The target is a DNA-binding transcriptional regulator of the ArsR family, from Pseudomonadota.

Target sequence: MESIAVVNALSALAHATRLEVFRCLVRAGEGGLAAGDLAQRLDVSPSTLSHHLAQLEHAHIVTATRQSRHIFYAVNFAQVRGLLGYLIEDCCEGAPALCGFTRITTGESCHAD

Starting binder: GDDDDDDDDDDEERLRLMMEAVAVIFLAVVVEDGEPDLEELRRALAALARILSEQFPGYSEVIREAADEVYEEAKKKS

Computed backbone of the complex, before any changes:
Amino acid sequence: MESIAVVNALSALAHATRLEVFRCLVRAGEGGLAAGDLAQRLDVSPSTLSHHLAQLEHAHIVTATRQSRHIFYAVNFAQVRGLLGYLIEDCCEGAPALCGFTRITTGESCHAD
Amino acid sequence: GDDDDDDDDDDEERLRLMMEAVAVIFLAVVVEDGEPDLEELRRALAALARILSEQFPGYSEVIREAADEVYEEAKKKS
């Protein structure tokens, strides 16, 4: 993942309304919220909300799932974790002391118990 | 002169919101994984601050201030 891709994804969140949408979806957890519930909570028109959700979906920040006659939006936790992991890993680029992070936290990845 | 340049204000706010976005994605990971790690948040904020300072060299102070504010807010709420 390149730094420009990370900046572009975070730019999708860099809007007051889109951040509030995202916060609502984080609080809702894995199940997400129906688009109608989001619009009601945020007191925005369905068309305004749809515009913002499309931008978040285009950046892969949220996923849309059709359930019966409703569309549910949820945080794409895999993408979000990948963005955060990239930022944490990238901290080694310009600071040799920080790049001296030993593999203390990563140690052996997985030992079969 | 006395030129007002409104475009600079838009960039500053966008940079602040990008820093806030890091805290919100960190919160999402904490909700999913259970335990907060403020050191990881600090490292993520520092990394974005470096990236943005390269892209917006005239905004280094704004970027650092935004990162510090976001970190301190997250620390108070944890």

All structures and binding changes here are computational predictions, not measurements.

## Round 1: positions 26 and 47

With F to Y at position 26 and A to K at position 47, the binder is predicted to outperform the starting design. On its first helix, Y26 rests against target L84, which phenylalanine only grazed. On its second, K47 keeps target L87, gives up C91 and lies along Y86, hydrogen bonding to that residue's backbone. Either mutation may be responsible, and both enter the baseline.

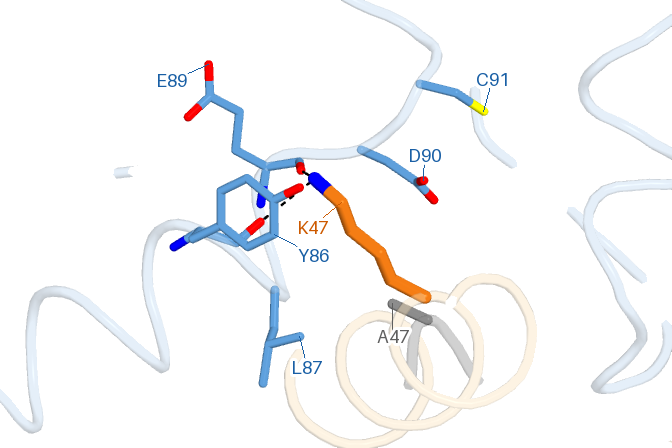
A to K at position 47, with the old side chain gray, the new one orange and target residues including Y86, L87 and C91 blue. These views use one predicted model apiece and draw its polar contacts as dashes; the text follows the consensus of the predictions, so the two can differ.

## Round 2: positions 22 and 48

For predicted binding, V to M at position 22 with L to M at position 48 is harmful. Binder residue 22 loses target L10, while residue 48 spreads from L10 to V6, V7 and L87. Two flexible methionines may fit this hydrophobic patch less neatly than the branched originals, which stay.

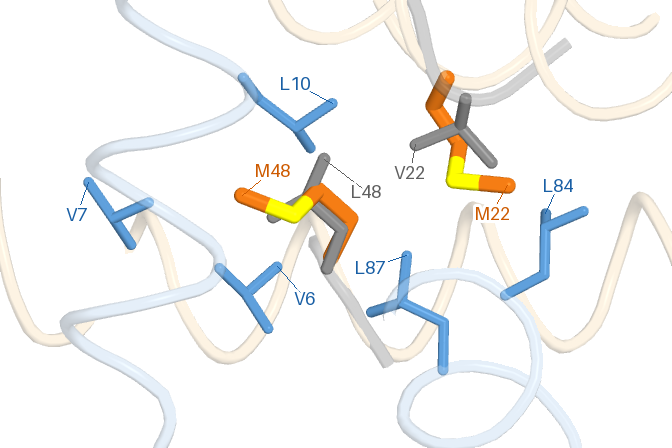
V to M at position 22 and L to M at position 48, near target V6, V7, L10 and L87.

## Round 3: positions 17, 50, 52 and 67

With L to M at position 17, R to Q at 50, L to D at 52 and A to R at 67, predicted binding falls sharply. No reliable bound structure emerges, so only the old contacts offer clues. Binder R50 formed a salt bridge with target D90, and binder L52 covered target V7. A charged aspartate against that valine is a plausible culprit. The baseline stands.

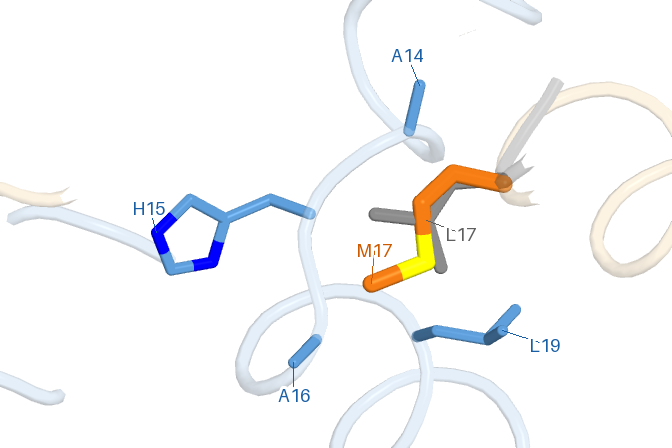
L to M at position 17, near target A14, H15 and L19.

## Round 4: positions 20 and 32

Under E to R at both positions 20 and 32, interaction with the target is expected to be about the same. Binder residue 20 keeps target L19 but loses its salt bridge to R23, suggesting that pairing is dispensable. Binder residue 32 leaves target F77 and trades one like-charged target neighbour, E30, for another, R81. Neither mutation is kept.

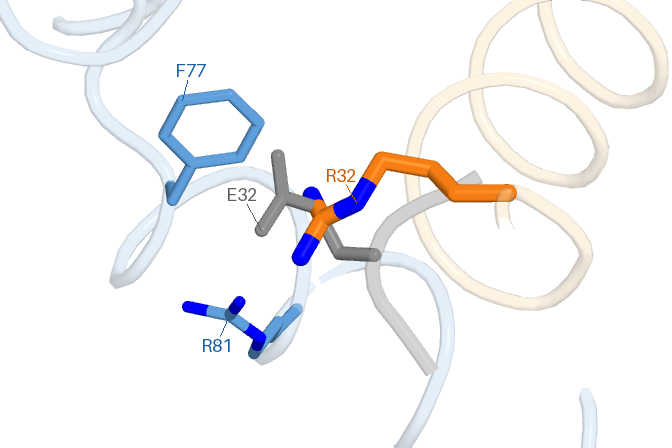
E to R at position 32 near target F77 and R81, with the old binder overlaid on the new pose.

## Round 5: positions 44 and 47

A to V at position 44 and K to Y at position 47 leave a weaker predicted binder. Its V44 adds target L84 and I88, while its Y47 hydrogen bonds to target D90 instead of the Y86 backbone. Crowding at 44 or the lost hold on Y86 could outweigh the new contacts. Both are dropped.

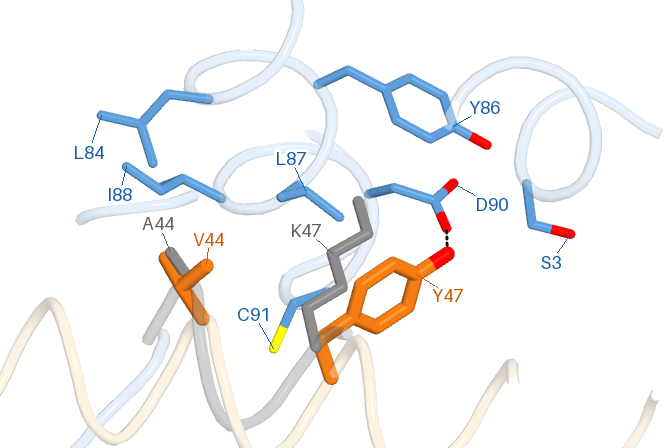
A to V at position 44 and K to Y at position 47, near target Y86, L87, I88 and D90.

## Round 6: positions 30 and 31

With V to L at position 30 and V to G at position 31, the binder is predicted to outperform the baseline. Neither position holds a lasting target contact before or after. Elsewhere, binder Y26 gains target I88 and binder V29 gains target V80, while contacts to target L10 and F77 and a salt bridge to R81 lapse. Glycine may let the end of the first helix settle differently. Both mutations carry forward.

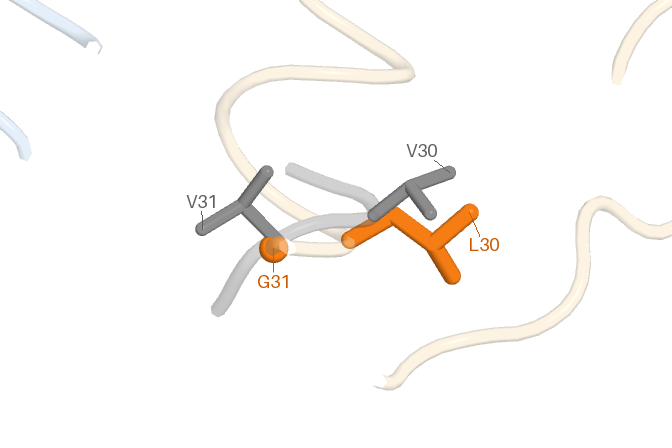
V to L at position 30 and V to G at position 31, with no target residue close enough to show.

## Round 7: positions 43 and 51

R to K at position 43 with I to E at position 51 harms modelled binding. Binder residue 43 remains peripheral. Binder E51 gains a hydrogen bond to target Y86 but loses S3, and that bond may not repay the cost of partly burying a carboxylate. The baseline is unchanged.

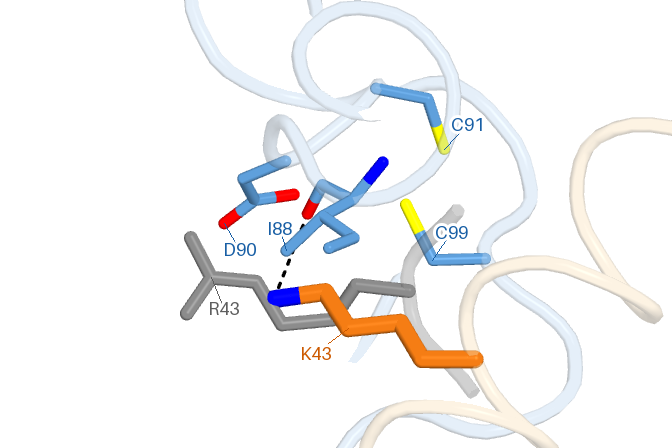
R to K at position 43, near target I88, D90 and C91.

## Round 8: positions 43 and 55

With R to H at position 43 and Q to N at position 55, predicted binding stays roughly level. Where arginine only brushed the target, histidine meets its I88, D90 and C91, hydrogen bonding to the C91 backbone. Binder residue 55 loses a faint contact with target V7. The pose shifts and binder K47 pairs with target D90, yet these additions bring no evident benefit, and neither mutation is kept.

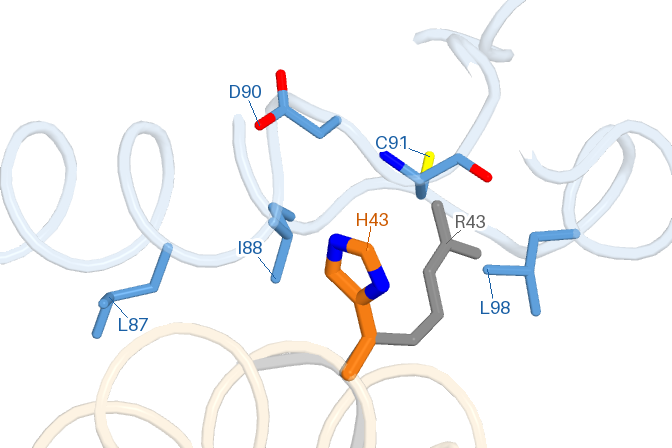
R to H at position 43 near target I88, D90 and C91, with the old binder overlaid on the new pose.

## Round 9: positions 17, 24, 25 and 51

Under L to V at position 17, V to I at 24, I to M at 25 and I to L at 51, interaction is predicted to be disfavoured. Binder V17 adds target L19, I24 keeps the same partners, M25 adds target L10 and L13, and L51 loses target Y86. The binder shifts, its M18 leaving target V7 and its A28 leaving target F22. Longer central side chains may displace their neighbours. All four are dropped.

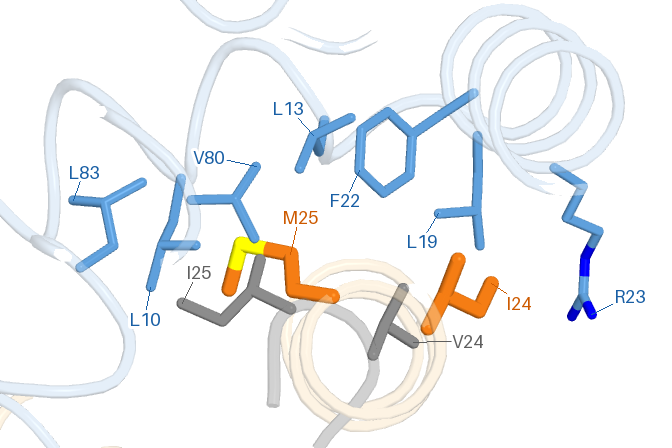
V to I at position 24 and I to M at position 25, near target L10, L13, F22 and V80.

## Round 10: positions 40, 42, 43 and 71

E to S at position 40, R to E at 42, R to Q at 43 and Y to E at 71 weaken predicted binding. In a shifted pose, binder Q43 meets target C91, while binder positions 42 and 71 sit clear of the target. Target I88 loses packing from binder positions 40 and 26, which may explain the decline. The baseline holds.

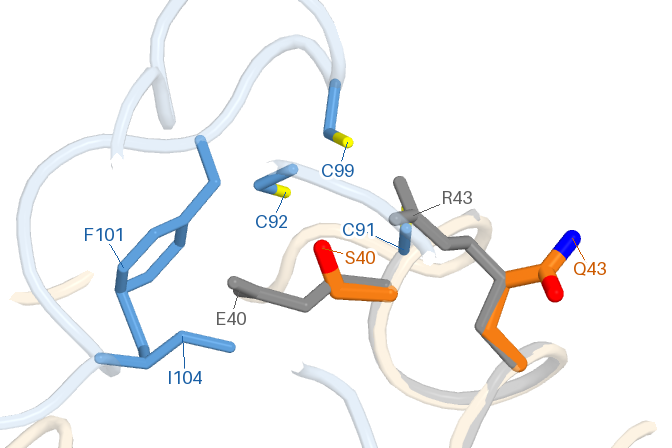
E to S at position 40 and R to Q at position 43 near target C91, C99 and F101, with the old binder overlaid on the new pose.

## Round 11: positions 42 and 45

With R to Y at position 42 and L to R at position 45, the binder is predicted to fall far below the baseline. Neither new side chain engages the target, and the contacts, including binder M18 leaving target V7, hardly explain so large a loss. Arginine at 45 may disrupt the binder's own hydrophobic core. Both are discarded.

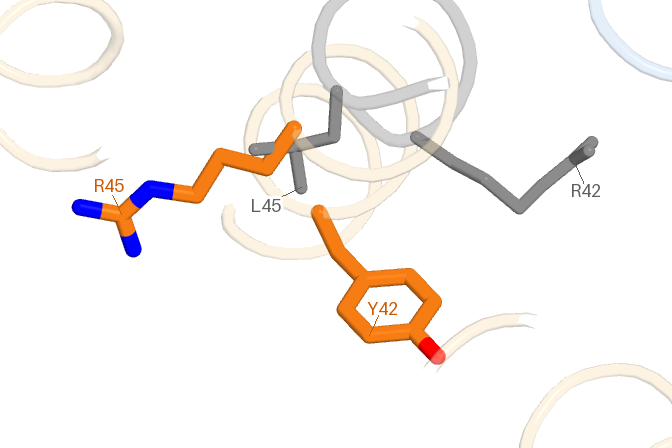
R to Y at position 42 and L to R at position 45, with the old binder overlaid on the new pose and no target residue nearby.

## Round 12: positions 20, 40, 64 and 76

For predicted binding, E to I at position 20, E to V at 40, R to E at 64 and K to A at 76 are together beneficial. Binder I20 only skims target L19 and R23, giving up the salt bridge. Binder V40 offers target I88 a nonpolar partner in place of glutamate, plausibly a better match, although binder Y26 loses I88. Positions 64 and 76, on the third helix, make no lasting target contact. No single mutation can be credited, and all four join the baseline.

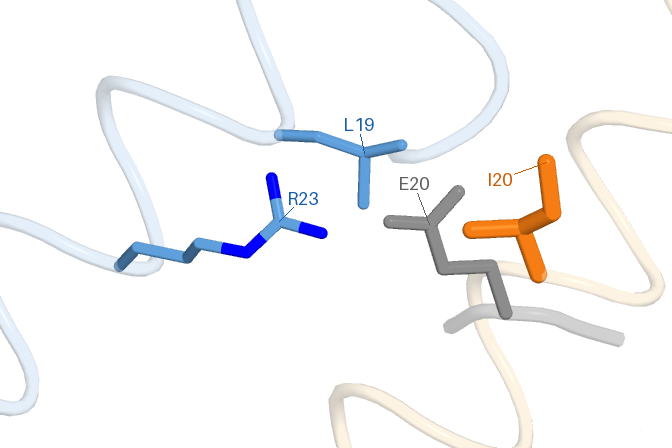
E to I at position 20, near target L19 and R23.

## Round 13: positions 29 and 36

With V to I at position 29 and P to V at position 36, computed binding falls. Binder residue 29 keeps target V80, R81 and L84, but binder I25 trades target L83 and L84 for L13. Position 36 stays off the interface. Extra bulk at 29 may nudge the helix, or losing proline may loosen the loop. Neither is kept.

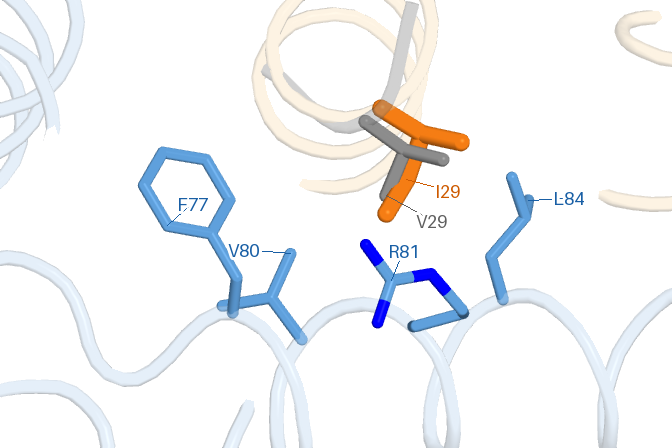
V to I at position 29 near target V80, R81 and L84, with the old binder overlaid on the new pose.

## Round 14: positions 29 and 55

Under V to I at position 29 and Q to Y at position 55, interaction is expected to be disfavoured. Binder I29 adds target F77, and binder Y55 covers target I4 and V7, hydrogen bonding to S3 and the I4 backbone. However, the binder shifts, its I25 losing target L83 and its A28 losing target F22. Both I29 variants thus disturb I25, which casts suspicion on that mutation without isolating it. The baseline stands.

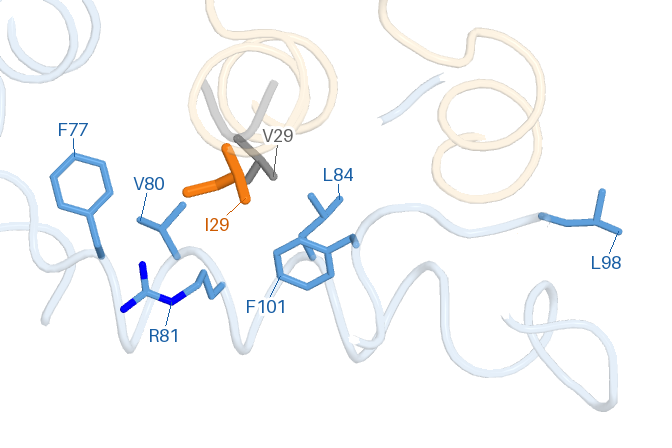
V to I at position 29, near target F77, V80, R81 and L84.

## Round 15: positions 32 and 44

E to K at position 32 and A to Q at position 44 leave a much weaker predicted binder. Each gains a hydrogen bond to the target backbone, at V26 and L84 respectively, but binder I25, A28 and V29 lose target L83, F22 and V80. Glutamine in alanine's small space may wedge the surfaces apart, consistent with the decline that accompanies valine there. Both are discarded.

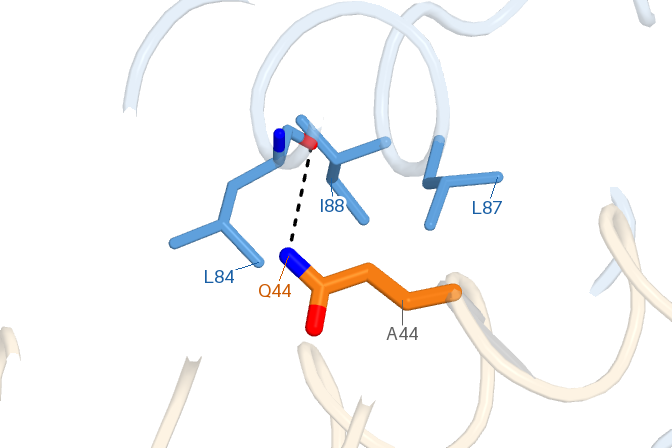
A to Q at position 44 near target L84, L87 and I88, with the old binder overlaid on the new pose.

## Round 16: positions 17, 20, 26 and 32

With L to I at position 17, I to L at 20, Y to F at 26 and E to K at 32, the binder is predicted to underperform the baseline. Its I17 keeps target A14 and H15, its L20 settles on target L19, and its K32 finds no lasting partner. Binder F26 only grazes target L84, and as the pose shifts, binder I25 loses target L83 and L84. Thinner packing on that target helix may be the cost. None is kept.

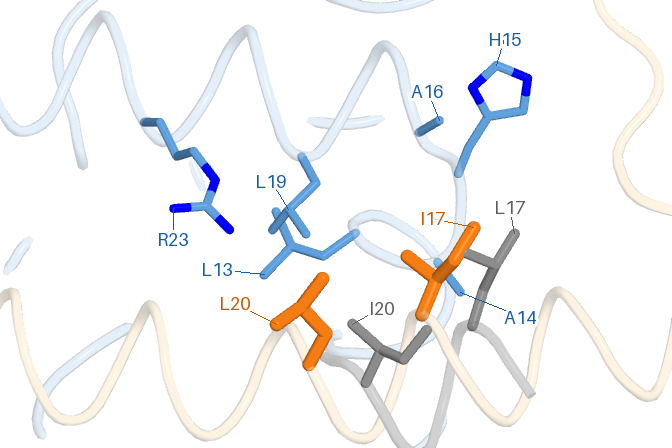
L to I at position 17 and I to L at position 20, near target A14, H15, L19 and R23.

## The resulting design

The best design is the baseline from round 12, with a confidently modelled interface and far better predicted binding than the start.

Final binder: GDDDDDDDDDDEERLRLMMIAVAVIYLAVLGEDGEPDLEVLRRALAKLARILSEQFPGYSEVIEEAADEVYEEAKAKS

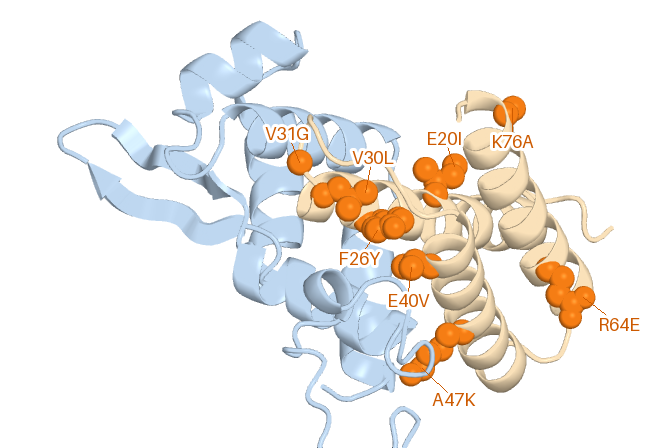
The final complex, with the target pale blue, the binder pale orange and side chains that differ from the start as orange spheres.

The predictions favour a closely fitted, mostly nonpolar face across two binder helices. On the first, L17, M18 and A21 cover the target's V7 to H15 stretch, while V24 and A28 flank target F22. Binder I25, Y26 and V29 supply branched and aromatic packing along target V80 to L84.

On the second helix, the favoured set is a nonpolar V40 against target I88, a small A44 against target L87, and aliphatic L48, I51 and L52 against target L10, S3 and V7. Binder K47 combines packing with a hydrogen bond to the target's Y86 backbone and a salt bridge to its E89. Away from the interface, the predictions favour keeping the binder's L30 and G31 pair and its L45.

Since mutations come in groups, the cautions are inferences: avoid extra bulk at binder positions 29 and 44, methionines in the central patch, and charge at 45, 51 or 52. Salt bridges to target R23 and R81 appear expendable, and new hydrogen bonds bring no predicted gain when packing on target F22 and L83 is lost.